Replacements in a nanobody designed against a ParA-family protein

The target is a CobQ/CobB/MinD/ParA nucleotide binding domain-containing protein from Gammaproteobacteria.

Target sequence: MTIYVIANQKGGVGKTTLSTNLAVALSKKGKTTLVDGDDQQSSIKWSKRRLQDSITTIALKDNLKEELQQLKQNNKYIVLDVAGRDSAEFRSALLTADVLIIPTQPSQTDIEVLPFVLRLVNTAKQVNKNLKTFVVLNKAPTNNKSTEIDAALELLQQVKSVKTLNTILRDRKQFRDAMIEGKSVLEMGSSKAKDELNEFLVEIL

Starting nanobody, numbered sequentially along the chain: DVQLQASGGGSVQAGGSLRLSCVASQNIDDFFFMGWYRQVPGSQRERVALIMDDTIKYAGSVEGRFTISRDNAKNSIYLQMNNLKPEDSAVYYCRASDGQAYWGQGTQVTVSS

This is the structural model for those sequences.
């Protein structure tokens, strides 16, 4: 039984895209529930568009702690897509999570806001000592010669309380196409997006 | 608990071949992926080959020379290493994951000039 939390305080960092692709990967190896904590309910909308094997997708509720107890009994995997702001829901998620993934865009202003999430994470680690915490660069430029990624990695090396994944998830059209079609890039043809997601999965699985 | 047993290392001259084997203690269909890694003393382990469902990936330095394969009936993966170079000398480890990382004991590959 493993609980994955995908969170960042900043919106638009690709949490839902990552959450849906991870949920599809996990569902190949066991019963998986995706918890949608997005105000727009993007994961629930994705699930409704899905024509492949269904993945249970539910809305985040105020009673997350109690709901997680029930979900743990019926699922091998749980993926929580939650806002990284200080809330009872986020604190409850951090206290129960096995893996926290923080998708971050490769800009200085996006990286500079990480300490807000990490303060909550460090507090949670006092109780949840086995929590693994990762940062992943997401929506990165597709230009292989871009210095923005290198600068972001240099800034992230100064943040010692988390591990930055080697995987870089770039701003690829196929990630967006998968969301529209209720799919994962894993369920589509060969692409750089699929390769990047597979590298991400190797690092966190 | 999952156990991985790696074997098939040895000494060979440059241009030679070796075949590594890794046997898992459980059904390898239950893993998200398996792979081969190598480590030179003083360096971190580096991935050499990966097999994940229908996807196979190689490090650029070995592509075209090494071939990863699996045999589900024997709960095994293999690494066929052809046209070996001195730079390929390392301890080779197999890895599997079901959400937890499992590592085999290393097998030494030594390629002499």
């Amino acid at each position: 039984m493993t609980i994955y939390v995908i969170a960042n305080q900043k919106g638009g960092v690709g949490k839902t895209t990552l959450s849906t692709n991870l949920a599809v990967a996990l569902s190949k190896k066991g019963k998986t529930t995706l918890v949608d904590g997005d105000d727009q309910q993007s994961s629930i909308k994705w699930s409704k568009r899905r024509l492949q094997d269904s993945i249970t997708t539910i809305a985040l509720k105020d009673n997350l702690k109690e709901e997680l107890q029930q979900l743990k009994q019926n699922n091998k995997y749980i993926v929580l897509d939650v806002a990284g702001r200080d809330s009872a829901e986020f604190r409850s998620a951090l206290l129960t999570a096995d893996v926290l993934i923080i998708p971050t865009q490769p800009s200085q202003t996006d990286i500079e806001v990480l300490p807000f999430v990490l303060r909550l994470v460090n507090t949670a680690k006092q109780v949840n000592k086995n929590l693994k915490t990762f940062v992943v660069l997401n929506k990165a430029p597709t230009n292989n010669k871009s210095t923005e990624i290198d600068a972001a990695l240099e800034l992230l090396q100064q943040v010692k309380s988390v591990k930055t994944l080697n995987t870089i998830l770039r701003d690829r059209k196929q990630f967006r196409d998968a969301m529209i079609e209720g799919k994962s890039v894993l369920e589509m043809g060969s692409s750089k997006a699929k390769d990047e997601l597979n590298e991400f999965l190797v690092e966190i699985l | 608990d999952v156990q991985l047993q790696a074997s098939g290392g040895g000494s060979v001259q440059a241009g030679g071949s070796l075949r590594l084997s890794c046997v898992a203690s459980q059904n390898i269909d239950d893993f998200f992926f398996m792979g081969w890694y190598r480590q030179v003393p003083g360096s971190q382990r580096e991935r050499v080959a990966l097999i994940m469902d229908d996807t196979i990936k190689y490090a650029g330095s070995v592509e075209g020379r090494f071939t990863i394969s699996r045999d589900n009936a024997k709960n095994s993966i293999y690494l066929q290493m052809n046209n070996l170079k001195p730079e390929d000398s390392a301890v080779y480890y197999c890895r599997a994951s079901d959400g937890q990382a499992y590592w085999g004991q290393g097998t030494q590959v030594t390629v002499s000039s």

Every structure and effect described here comes from computational prediction rather than measurement.

Q: Asp53, in the binder's CDR2, forms a salt bridge with target Lys28. Does Asp53→Ile strengthen binding?

A: No, predicted binding stays about the same. Ile53 rests against target Lys28 and Lys29, so contact with their hydrocarbon stems may make up for the lost charge pair. The starting design remains the template, the best design so far on which replacements are made.

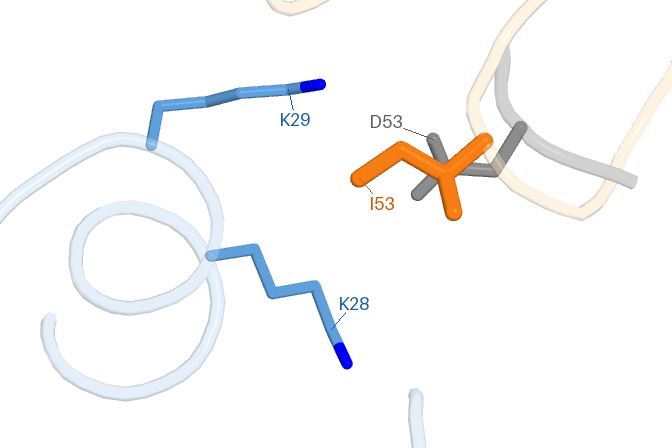
Asp53→Ile beside target Lys28 and Lys29, with the old side chain gray, the new one orange and the target's residues blue. Dashes in these pictures mark polar contacts in a single prediction; the description keeps to bonds found in a majority of the models.

Q: In the binder's CDR1, Phe31 grazes target Lys29, while Phe32 nestles among target Leu26, Lys29, Tyr77 and Leu205. Would Phe31→Tyr and Phe32→Tyr, with Asp53→Glu at the salt bridge, likely compromise the binder's hold?

A: Yes, the predicted hold is far weaker, and the design is set aside. It has no reliable placement on the target, so new contacts cannot be read. A hydroxyl may be unwelcome in the largely nonpolar surroundings of position 32, but any of the replacements could be responsible.

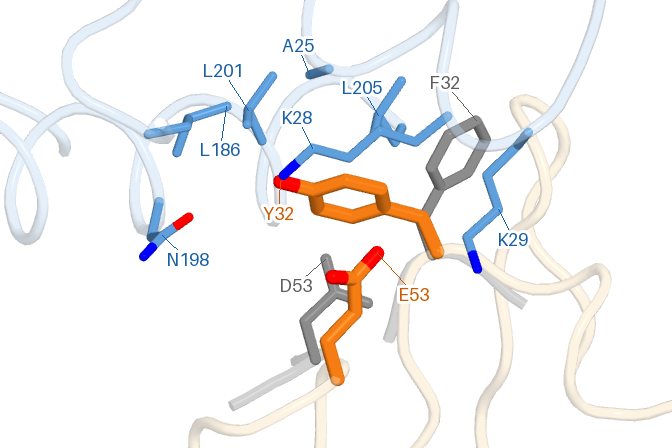
Phe32→Tyr and Asp53→Glu, with target residues including Lys28, Lys29 and Leu205.

Q: Phe32→Val shrinks that same binder ring to a short branched side chain, and Asp98→Ile changes a CDR3 residue that only brushes target Tyr77. Is this design a gain, a loss or neutral for binding?

A: A large predicted loss, with no dependable bound arrangement. Valine is probably too small to span the patch that phenylalanine covers, though its effect is not separated from that of Ile98. The template is unchanged.

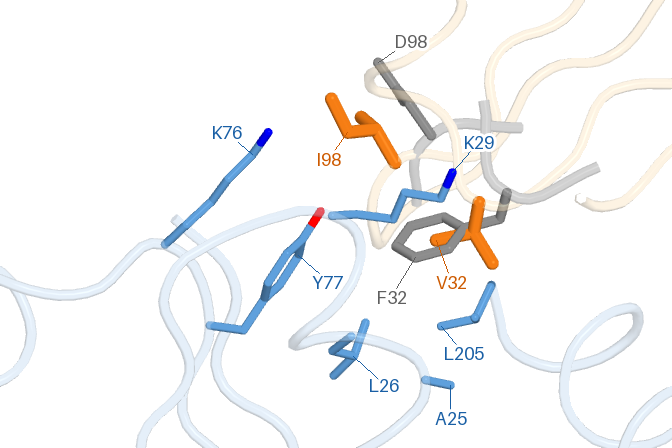
Phe32→Val and Asp98→Ile, with target Leu26, Lys29, Tyr77 and Leu205 among the residues drawn.

Q: Binder Phe31 lies at the edge of target Lys29, and Ala101 in CDR3 has no lasting target contact. Do Phe31→Tyr and Ala101→Ser together favour binding or disfavour it?

A: They favour it in the prediction, and this design becomes the template. Tyr31 makes a backbone hydrogen bond to target Lys29, while Ser101 finds no steady partner. A backbone bond does not need tyrosine's hydroxyl, so the contacts leave open which replacement helps.

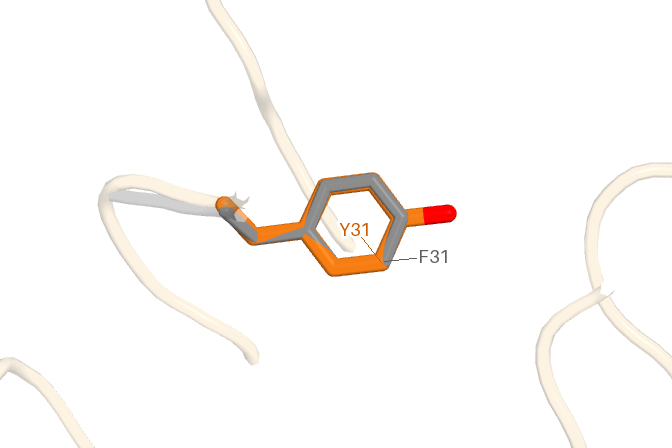
Phe31→Tyr, with no target residue near enough to be drawn.

Q: Binder Asp30 in CDR1 lightly touches target Lys29. In CDR3, Asp98 brushes target Tyr77, and Gln100 makes no consistent contact. Do Asp30→Ser, Asp98→Ile and Gln100→Leu strengthen binding?

A: Yes, they strengthen predicted binding, and all three enter the template. Ser30 still only grazes target Lys29, but Ile98 makes a backbone hydrogen bond to target Tyr77 and Leu100 leans on target Thr2, both strand residues.

Contacts also shift elsewhere. Binder Asp53 moves its salt bridge from target Lys28 to Lys29, and binder Lys57 from target Asp195 to Glu199. Binder Arg95 gains a hydrogen bond to the backbone of target Val202, while binder Ser97 loses one to that of target Leu205. A less polar CDR3 may settle better against the strands and adjust the whole fit, though no single replacement can take the credit.

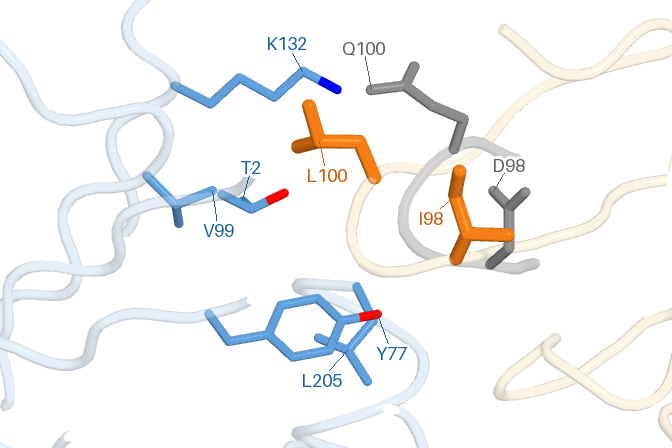
Gln100→Leu and Asp98→Ile, with target Thr2, Tyr77, Val99, Lys132 and Leu205.

Q: Binder Asp29 in CDR1 has a backbone hydrogen bond to target Lys29. Met52 in CDR2 and Arg95 in CDR3 both lie against target Val202, and the arginine also hydrogen bonds to the target backbone at Val202 and Leu205. Would Asp29→Gln, Met52→Tyr and Arg95→Phe likely compromise the hold?

A: Yes, they are predicted to compromise it severely, and none is kept. The binder's position becomes uncertain. Phenylalanine cannot supply arginine's side-chain hydrogen bonds, and tyrosine may crowd the helix where flexible methionine fits; either could explain the loss.

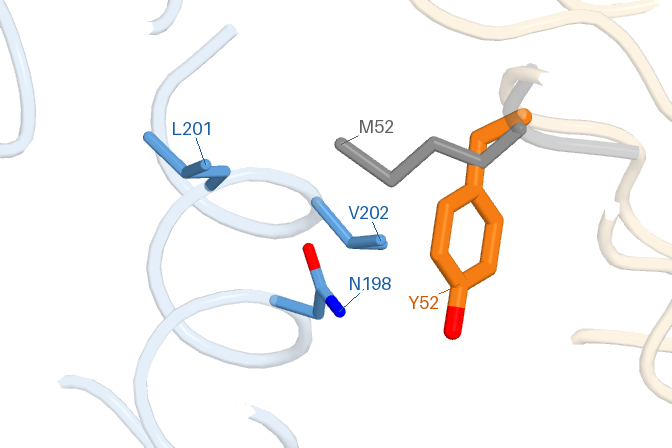
Met52→Tyr beside target Asn198, Leu201 and Val202.

Q: In the template, binder Phe32 covers its patch between target Leu26 and Leu205, Lys57 in CDR2 pairs with target Glu199, and Ser101 now hydrogen bonds to the backbone of target Leu205. Do Phe32→Ile, Lys57→Val and Ser101→Phe amount to a gain, a loss or no change?

A: A large loss in computed binding, so the template stands. No trustworthy complex emerges. The design gives up an aromatic ring at 32, a charge and a hydroxyl at once, and each may contribute.

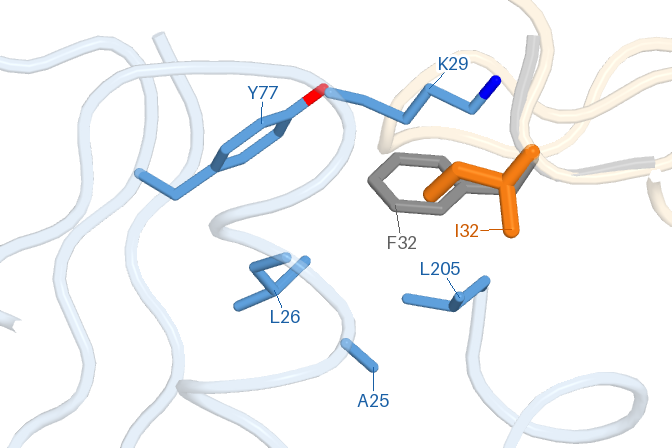
Phe32→Ile laid onto the template's pose, among target Ala25, Leu26, Lys29, Tyr77 and Leu205.

Q: In the binder's CDR3, Gly99 makes a backbone hydrogen bond to target Tyr4, and Leu100 touches target Thr2. Do Gly99→Asn and Leu100→Arg, with Phe32→Arg at the nonpolar patch, favour binding or disfavour it?

A: They strongly disfavour predicted binding and are dropped. With no clear docking position, the cause is conjecture. Arg32 would put a positive charge among the target's leucines and beside its Lys29, while the CDR3 replacements might disturb the fit against the strands.

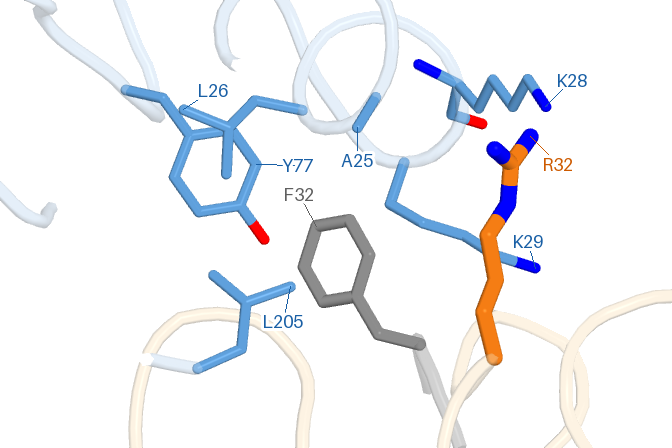
Phe32→Arg laid onto the template's pose, near target Leu26, Lys28, Lys29, Tyr77 and Leu205.

Q: Phe32→Leu keeps a hydrophobic binder side chain facing target Leu26 and Leu205. Ile98→Asp restores the starting residue where the binder's backbone bonds to target Tyr77. Does the pair strengthen binding?

A: No, modelled binding gets much weaker, and the template stays. The binder has no well-defined seat on the target. Earlier templates dock with Asp98, so suspicion falls more on leucine, which lacks the broad flat face of a ring.

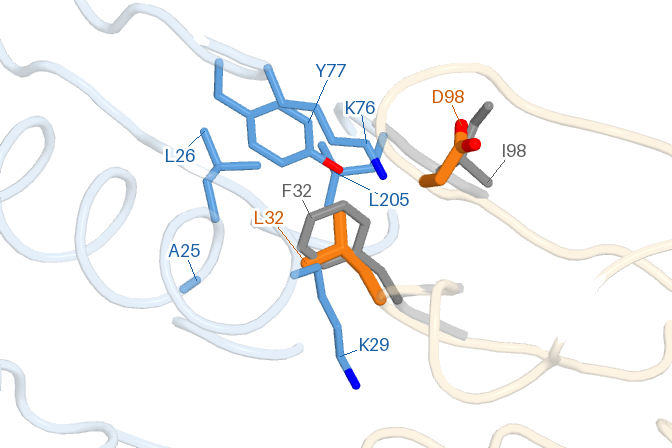
Phe32→Leu and Ile98→Asp, with target Leu26, Lys29, Lys76, Tyr77 and Leu205.

Q: Binder Asp29 and Tyr31 each make a backbone hydrogen bond to target Lys29. Would Asp29→Tyr and Tyr31→Asp likely compromise the hold?

A: Yes, the hold is expected to loosen greatly, and neither is carried forward. The design cannot be placed with confidence. Backbone bonds can in principle survive a change of side chain, so the old contacts do not explain this; the replacements may reshape CDR1.

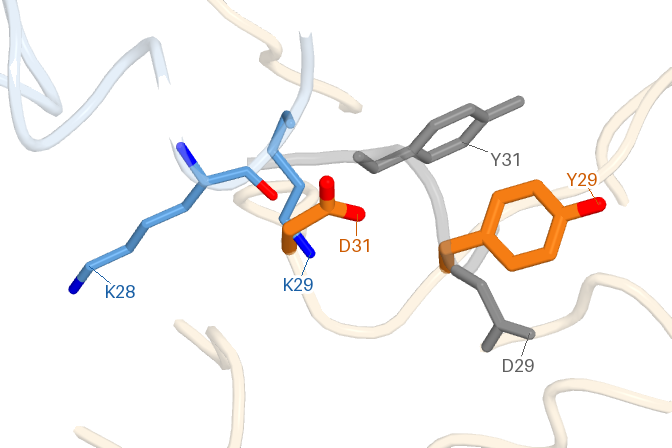
Tyr31→Asp and Asp29→Tyr laid onto the template's pose, with target Lys28 and Lys29.

Q: Binder Ser30 just reaches target Lys29, and Phe32 contacts target Leu26, Lys29, Tyr77 and Leu205. Is Ser30→Asp with Phe32→Ile a gain, a loss or neutral?

A: A large predicted loss, leaving the template as it is. Asp30 skims target Lys29 and Lys76. Ile32 still meets target Lys29 and Leu205 but no longer Leu26 or Tyr77, and the salt bridge from binder Lys57 to target Glu199 disappears. Isoleucine seems to fill only part of the ring's space, although Asp30 may share the blame.

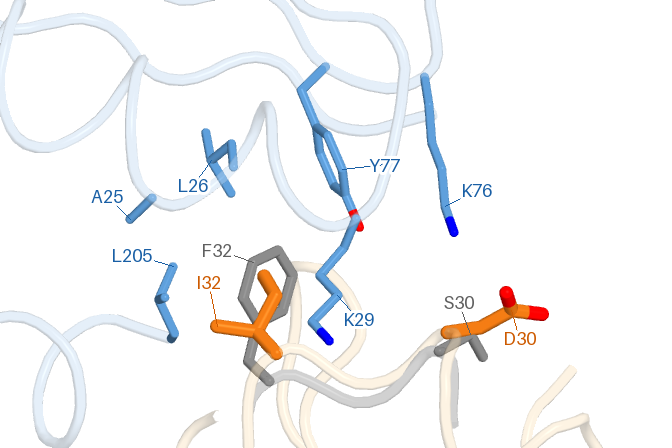
Phe32→Ile and Ser30→Asp, with target Leu26, Lys29, Lys76, Tyr77 and Leu205.

Q: Along the binder's CDR3, Ser97 sits against target Leu205, while Ile98 and Gly99 make backbone hydrogen bonds to target Tyr77 and Tyr4 respectively. Do Ser97→Tyr, Ile98→Glu and Gly99→Pro favour binding or disfavour it?

A: They disfavour it heavily in the prediction and are not adopted. No convincing binding mode remains. Proline restricts the backbone and has no amide hydrogen to donate, so it may break the bond to target Tyr4. The added bulk at 97 and charge at 98 could also interfere.

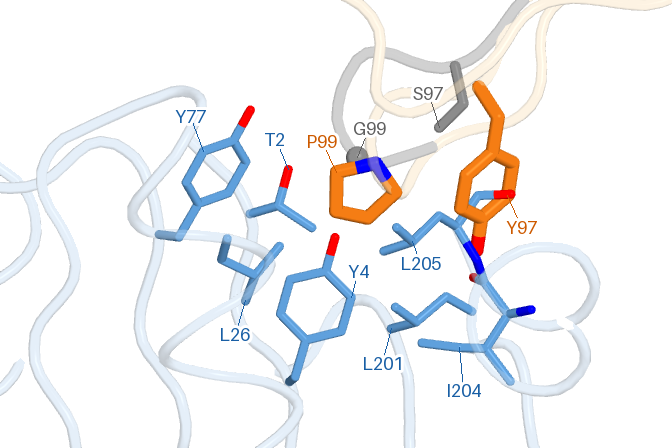
Gly99→Pro and Ser97→Tyr laid onto the template's pose, with target residues including Thr2, Tyr4, Tyr77 and Leu205.

Q: Ser30→Asn alters the binder's marginal contact with target Lys29, and Phe32→Tyr adds a hydroxyl to the ring lying among target Leu26, Tyr77 and Leu205. Do they strengthen binding?

A: No, predicted binding falls sharply, and the template is retained. The bound geometry is unresolved. Both designs carrying Tyr32 fare badly, which suggests that the patch lacks room or a partner for the hydroxyl, though neither tests it alone.

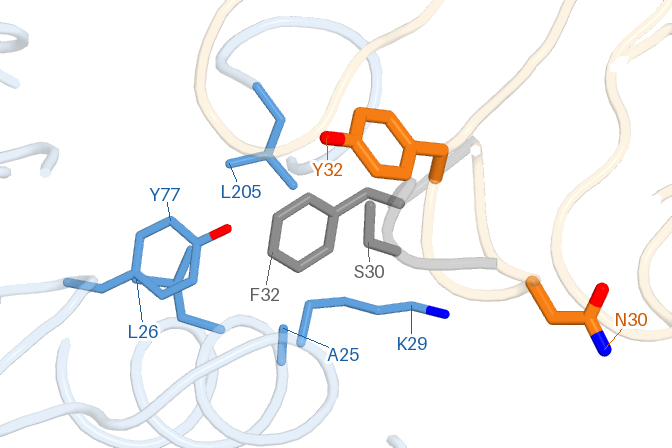
Phe32→Tyr and Ser30→Asn laid onto the template's pose, near target Ala25, Leu26, Lys29, Tyr77 and Leu205.

Q: Binder Tyr31 bonds through its backbone to target Lys29. Would Tyr31→Phe, a return to the starting residue, likely compromise the hold?

A: Unlikely; the hold is predicted to tighten, and this design becomes the template. Phe31 keeps the same backbone bond, so the contacts do not account for the improvement. The hydroxyl appears unhelpful here, hinting that the earlier gain with Tyr31 may owe more to Ser101, although the surrounding sequence has since changed.

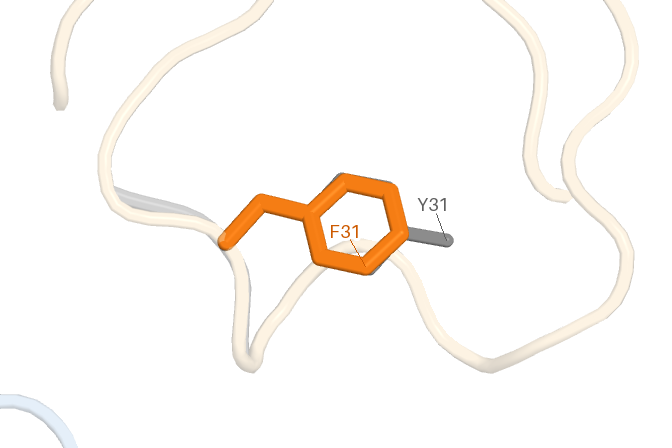
Tyr31→Phe, with no target residue close enough to be shown.

Q: Binder Phe31 has its backbone bond to target Lys29, and Phe33, also in CDR1, presses against target Val202 and Leu205. Is Phe31→Tyr with Phe33→Ile a gain, a loss or neutral?

A: A large loss in predicted binding, with no credible placement, and neither replacement is kept. Tyr31 alone merely recreates the previous template, which does dock, so Ile33 is the likelier main cause. It probably cannot cover the end of the target's last helix as the ring does.

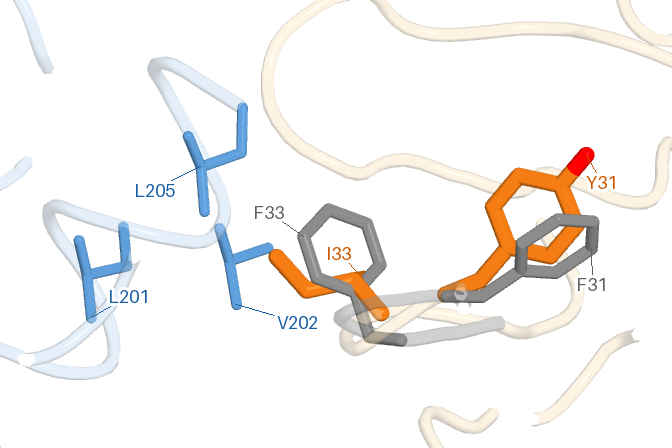
Phe33→Ile and Phe31→Tyr laid onto the template's pose, with target Leu201, Val202 and Leu205.

The best design overall carries Asp30→Ser, Asp98→Ile, Gln100→Leu and Ala101→Ser, with position 31 back at phenylalanine. Its interface is modelled confidently, and its predicted binding is far better than that of the starting design.

Final sequence: DVQLQASGGGSVQAGGSLRLSCVASQNIDSFFFMGWYRQVPGSQRERVALIMDDTIKYAGSVEGRFTISRDNAKNSIYLQMNNLKPEDSAVYYCRASIGLSYWGQGTQVTVSS

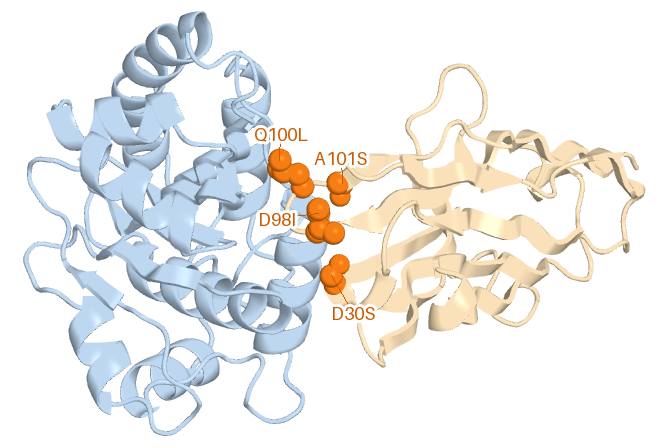
The whole final complex, with the target pale blue, the binder pale orange and the side chains that differ from the start as orange spheres.

Against this target, the predictions favour an aromatic centre: binder Phe32 against target Leu26, Lys29, Tyr77 and Leu205, and binder Phe33 against target Val202 and Leu205. Every design with Tyr, Val, Ile, Leu or Arg at 32, or Ile at 33, fares far worse, although each also carries other replacements. Nearby, binder Asp29 and Phe31 hold target Lys29 through backbone bonds, and phenylalanine is preferred to tyrosine at 31.

In CDR3, the predictions favour a set with hydrophobic Ile98 and Leu100 flanking Gly99, lying along target Thr2, Tyr4 and Tyr77. Binder Arg95 and Ser101 offer hydrogen bonds to the backbone at the target's C-terminal end, where the binder's small Ser97 also fits. Around this centre, binder Leu50 and Met52 give nonpolar cover to target Val202, and binder Arg47 and Lys57 supply positive charge for target Glu199. Binder position 53 seems more tolerant, accepting isoleucine for aspartate in the starting design.

The predictions argue most consistently against replacing Phe32. With less certainty about the individual causes, they also disfavour designs that remove Phe33, Arg95 or Lys57, put bulky rings at 29, 52, 97 or 101, or give up the glycine at 99.